A phenylalanine on one helix of the target, a DsrE family protein from Geovibrionaceae, lies amid a cluster of nonpolar side chains from a 63-residue minibinder. All complexes described here are computer models, and the binding outcomes drawn from them are predictions, not measurements.

Target sequence: MTDQTIVVHLSSDDPYKAGKAIRFAKRSLDHAEQSVIYLSAQGVKVVQRSSGGFTIPGTETNSLDAIREFLKDGGQIYAGKDCLKIFQIQPTDIIAGCEQADPAITFKYLMAENTKMISW

Starting binder: SRFEKIMRKLKKLLEKGVKKGVSQQKFLKEFVKFMKKHMKKLSEDEQGKVLMVFFEYISKNYH

That phenylalanine, F107, shares a hydrophobic surface with target P103, T106, L110 and M111, next to strands carrying H9, Y38 and T115 to W120. The binder covers this site with its second and third helices. Each mutant is compared with the parent sequence, the best design up to that point.

## Mutant 1: K29R

K29R is predicted to be helpful. Neither lysine nor arginine holds a steady target contact from this position on helix 2, and binder M52 loses its packing on target C83, so the contacts do not explain the gain. R29 is carried forward.

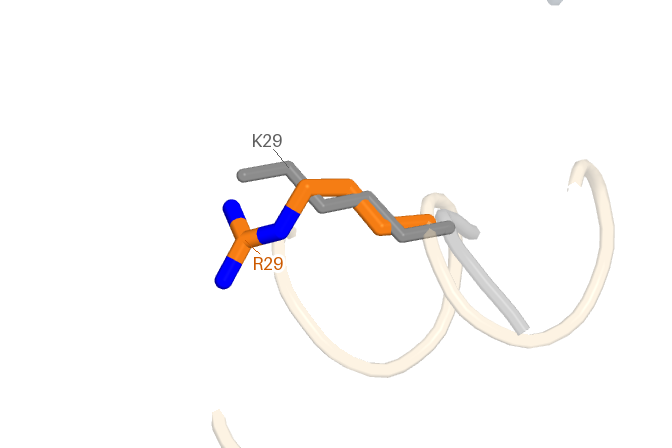
K29R, with no target residue near enough to draw; close-ups show the old side chain in gray, the new one in orange and target residues in blue. These views use one predicted model apiece and draw its polar contacts as dashes; the text follows the consensus of the predictions, so the two can differ.

## Mutant 2: I58L

Computed binding goes down with I58L. On helix 3, isoleucine packs against target M117, whereas leucine meets S119. Binder Q24 and S59 lose their hydrogen bonds to target S119 and S11, and binder F54 leaves M117. Leucine branches farther from the backbone, which may disturb these neighbors. The parent sequence keeps I58.

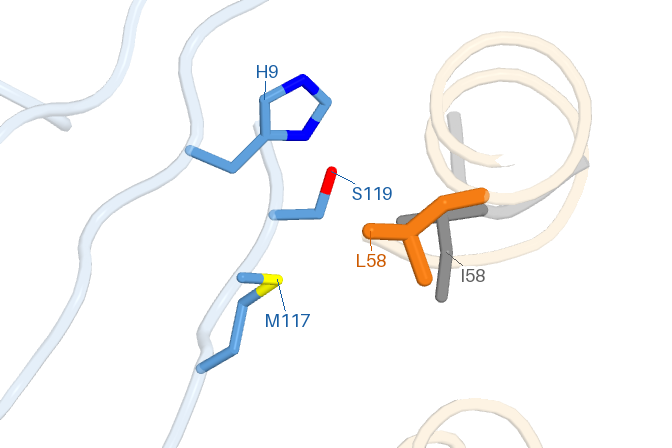
I58L beside target H9, M117 and S119.

## Mutant 3: K36G

K36G is expected to hurt. Both residues only graze target M111, yet the hydrogen bond from binder Q24 to S119 and the packing of binder F55 on L110 disappear. Glycine favors helices poorly and may loosen helix 2. K36 stays.

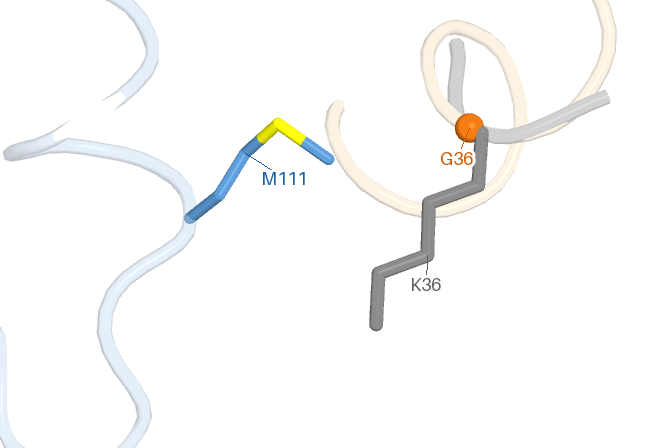
K36G near target M111.

## Mutant 4: F55Q

The modelled interface deteriorates with F55Q. From helix 3, the phenylalanine contacts target H9, T106, L110 and M117. Glutamine instead hydrogen-bonds to Y38 and rests on S40, and the binder shifts. Binder Q24 gains hydrogen bonds to S11 and the W120 backbone, but binder L28 and V32 come off L110 and M111. The polar gains apparently cannot replace the hydrophobic packing, and F55 is retained.

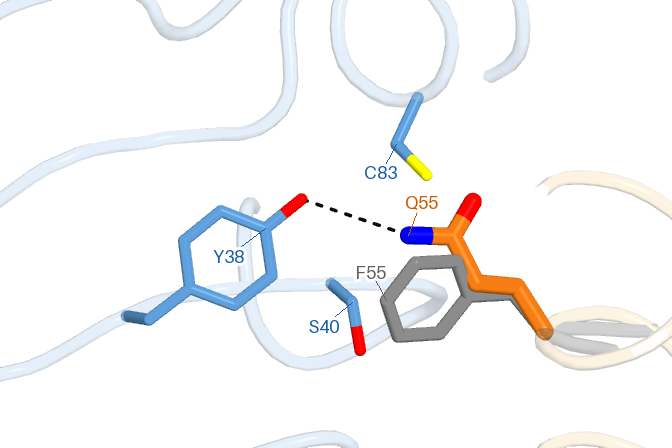
F55Q with target Y38, S40 and C83, the old binder laid onto the new pose.

## Mutant 5: Q24E

Q24E is expected to enhance affinity greatly. Glutamine on helix 2 hydrogen-bonds to target S119 and the M117 backbone. Glutamate lies along M117, I118 and S119 and bonds to both the side chain and backbone of S119. A carboxylate can accept hydrogen bonds from a hydroxyl and a backbone NH, which plausibly suits this strand. Binder Q25 also gains a bond to the T115 backbone, and binder M39 reaches M111. E24 joins R29 in the parent sequence.

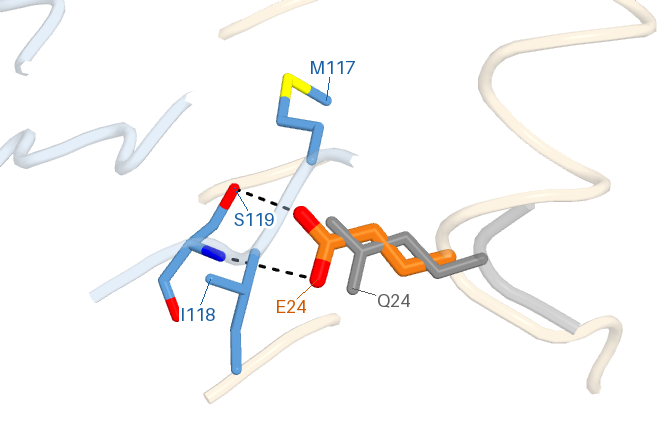
Q24E alongside target M117, I118 and S119.

## Mutant 6: H63N

H63N is predicted to be harmless, with no clear benefit. The binder's terminal histidine touches target S119 and W120, while asparagine keeps only W120. The ring therefore seems to add little, and the substitution is not adopted.

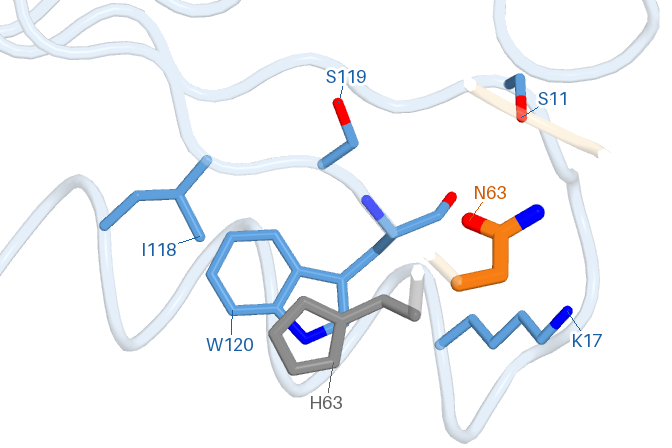
H63N among target S11, K17, I118, S119 and W120.

## Mutant 7: V32A

V32A is expected to reduce affinity. Alanine on helix 2 still meets target M111, as valine does, and binder F54 gains contact with L110. A lone methyl group probably fills the space against M111 less well. V32 remains.

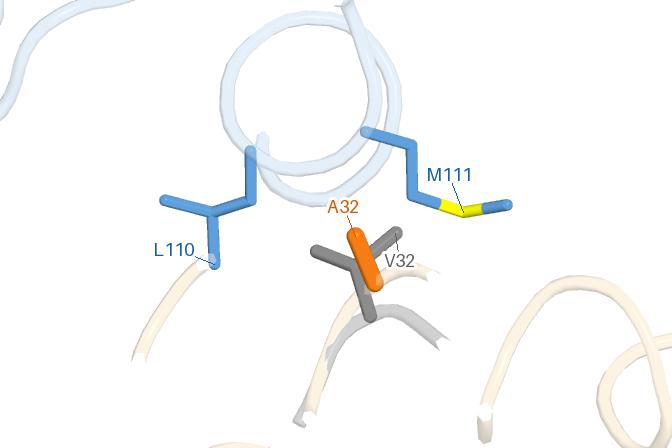
V32A facing target L110 and M111.

## Mutant 8: F55Y

Computed binding goes down sharply with F55Y. The parent ring sits against target H9, Y38, T106 and L110, but the mutant cannot be placed reliably on the target. The added hydroxyl may be too bulky or too polar for this pocket. The substitution is dropped.

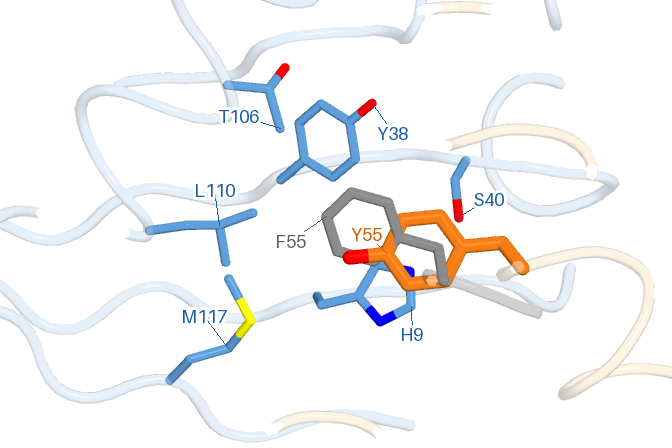
F55Y with target H9, Y38, S40, T106, L110 and M117.

## Mutant 9: S59T

S59T leaves computed binding essentially unchanged. Threonine on helix 3 preserves serine's hydrogen bond to target S11 and adds packing on the same residue. The shared hydroxyl seems sufficient, and the parent sequence keeps S59.

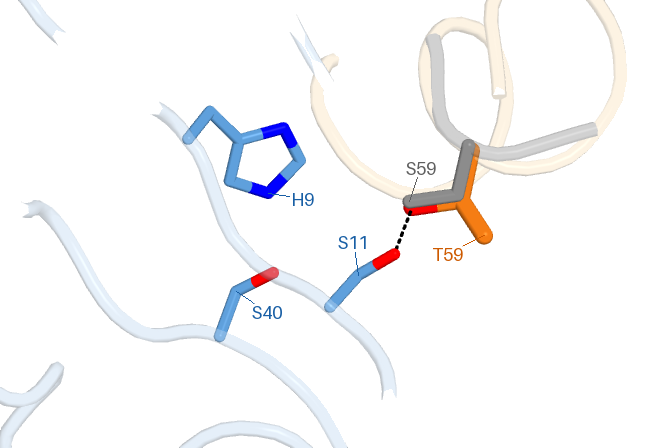
S59T near target H9, S11 and S40.

## Mutant 10: M39Y

M39Y is predicted to be harmful. Methionine on helix 2 spans target F107 and M111, while tyrosine touches only M111. A rigid ring presumably cannot follow this surface as a flexible chain does. M39 is kept.

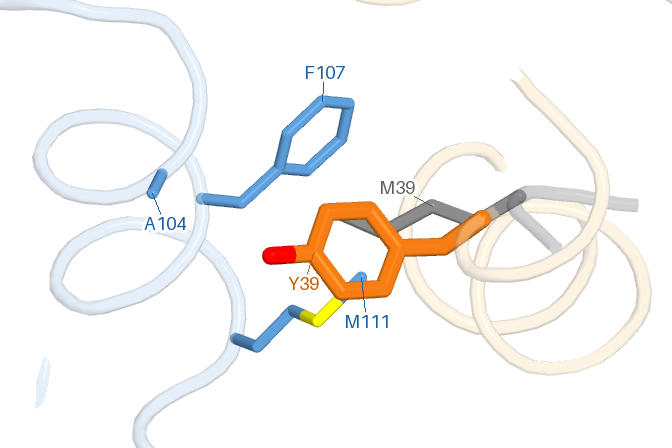
M39Y beside target A104, F107 and M111.

## Mutant 11: M35K

M35K is expected to hurt badly. Methionine on helix 2 lies against target F107, and with lysine the model finds no dependable binding arrangement. The chains are similar in length, so the likely cost is a charge placed in a hydrophobic cluster. M35 stays.

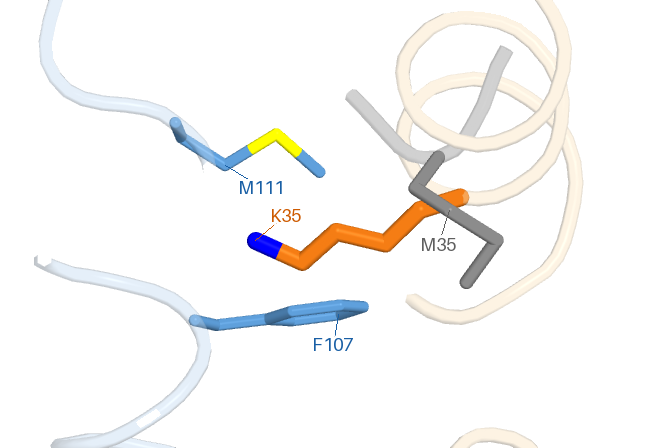
M35K next to target F107 and M111.

## Mutant 12: F31W

With F31W, the modelled interface deteriorates severely. Tryptophan on helix 2 keeps phenylalanine's contact with target F107 and adds L110, so lost contacts do not explain the result. The larger ring may crowd the interface or the binder's own core. F31 is retained.

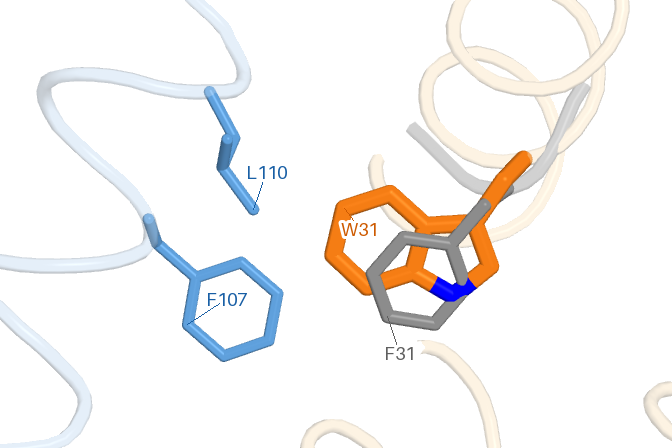
F31W against target F107 and L110.

## Mutant 13: F55E

F55E is predicted to be very harmful. Phenylalanine's packing on target H9, Y38, T106 and L110 gives way to a complex too uncertain to interpret. Burying a carboxylate here is probably costly. Together with glutamine and tyrosine, this suggests a pocket suited to a fully nonpolar ring, and F55 remains.

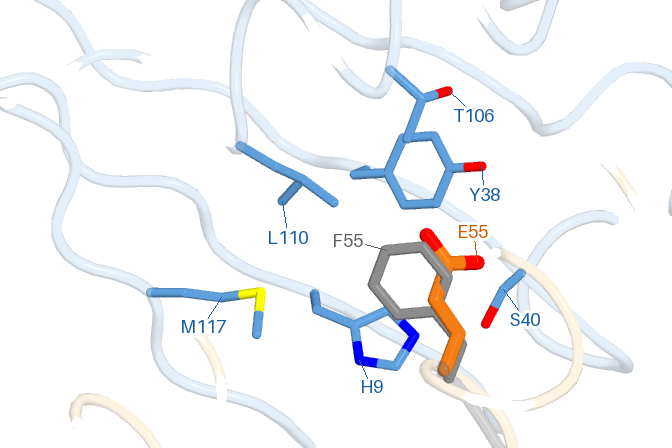
F55E laid onto the parent pose, with target H9, Y38, S40, T106, L110 and M117.

## Mutant 14: E24F

E24F is expected to reduce affinity substantially. The ring still touches target M117 and S119 but cannot make glutamate's hydrogen bonds, and contact with I118 is lost. Binder Q25 also leaves T115 and K116, and binder L28 leaves L110. Polar bonding to the strand appears to steady this end of helix 2, and E24 is kept.

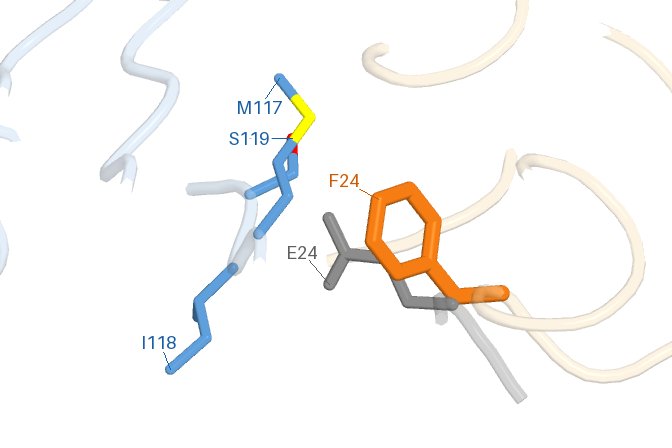
E24F alongside target M117, I118 and S119.

## Mutant 15: L28V

Computed binding goes down with L28V. Leucine on helix 2 packs on target L110 and M117, which the shorter valine hardly reaches. Binder K36 and F55 pick up M111 and M117, but E24 loses M117, F55 loses L110 and Q25 loses its bond to T115. Leucine's reach seems necessary, and it stays.

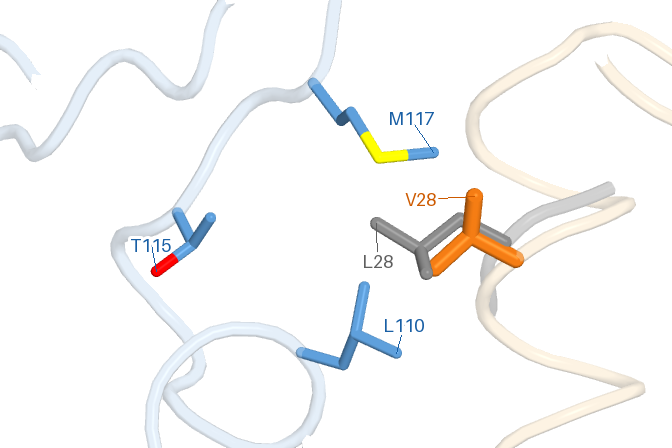
L28V near target L110, T115 and M117.

## Mutant 16: I58A

I58A is expected to help. Isoleucine packs on target M117, whereas alanine only brushes M117 and S119. Binder Q25 and L28 also lose their M117 contacts, so no new interaction accounts for the gain. Less bulk may let helix 3 settle more easily beside the strand, which would also fit the earlier leucine result. A58 enters the parent sequence.

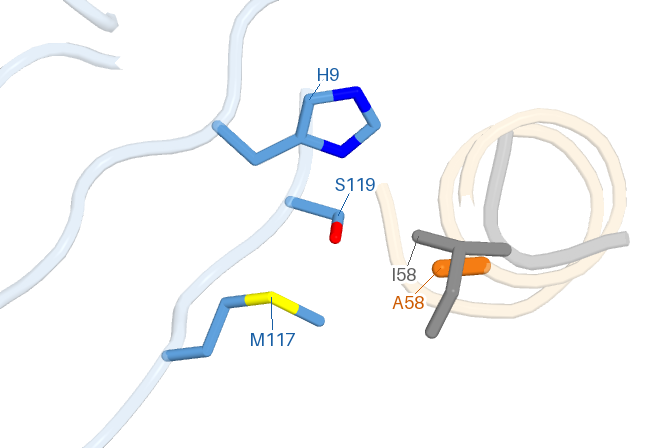
I58A beside target H9, M117 and S119.

## Mutant 17: V32M

V32M is predicted to be strongly harmful. Valine contacts target M111, while methionine extends to F107 and L110 as well. The extra contacts may reflect crowding instead of a better fit. Since alanine also fares worse, the space appears sized for valine, which is retained.

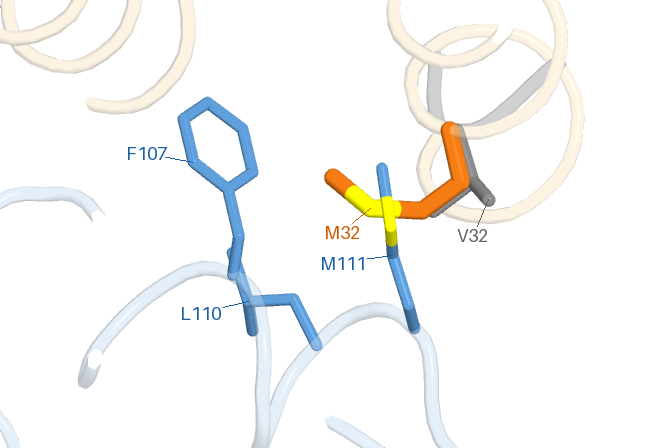
V32M facing target F107, L110 and M111.

## Mutant 18: R29N

The modelled interface deteriorates with R29N. Although it had no steady contact when introduced, R29 in this parent sequence hydrogen-bonds to the backbone of target A112 and T115. Asparagine makes no lasting contact, probably because it is too short to reach them. R29 is kept.

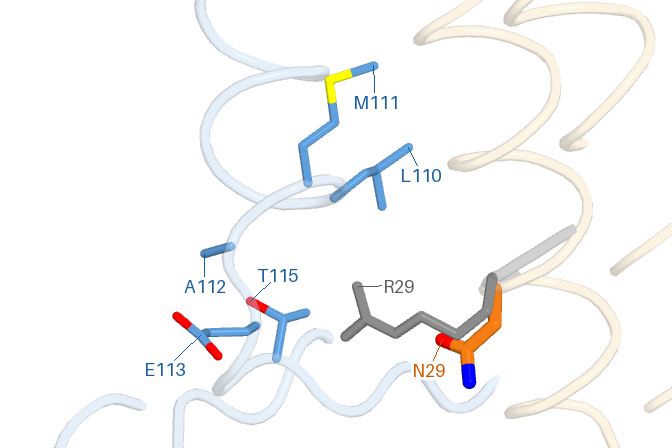
R29N near target L110, M111, A112, E113 and T115.

## Resulting design and target preferences

The best design is mutant 16, carrying Q24E + K29R + I58A. It is predicted to bind far better than the starting binder, and its interface is modelled with confidence.

Final binder: SRFEKIMRKLKKLLEKGVKKGVSEQKFLREFVKFMKKHMKKLSEDEQGKVLMVFFEYASKNYH

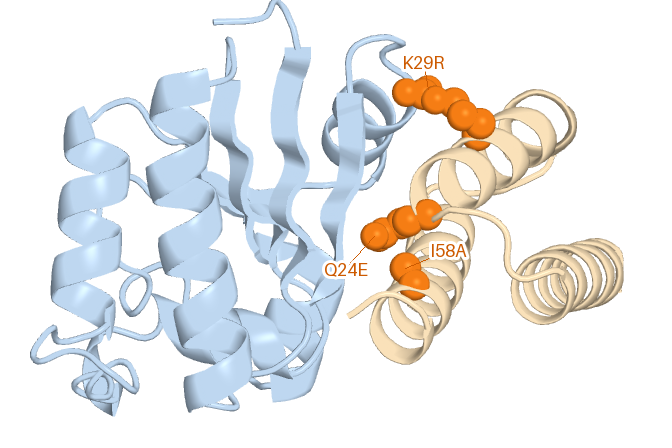
The final complex, with the target in pale blue, the binder in pale orange and side chains that differ from the start as orange spheres.

The predictions favor closely fitted nonpolar side chains over target F107, L110 and M111, supplied by binder L28, F31, V32, M35 and M39. On helix 3, they favor phenylalanine at 55 against target H9, Y38, T106 and L110, and a small residue at 58. Binder L51 and F54 add packing but are untested.

Along the target's strand and adjoining loop, the predictions favor hydrogen bonding: glutamate at binder position 24 for S119, and arginine at 29 for the backbone of A112 and T115, accompanied by the untested Q25. Position 59 accepts serine or threonine, and 63 accepts histidine or asparagine.

They disfavor charge at 35, polar groups at 55, phenylalanine at 24, glycine at 36, leucine at 58, shorter side chains at 28, 29 and 32, and bulkier ones at 31, 32 and 39, even where the added bulk touches more of the target.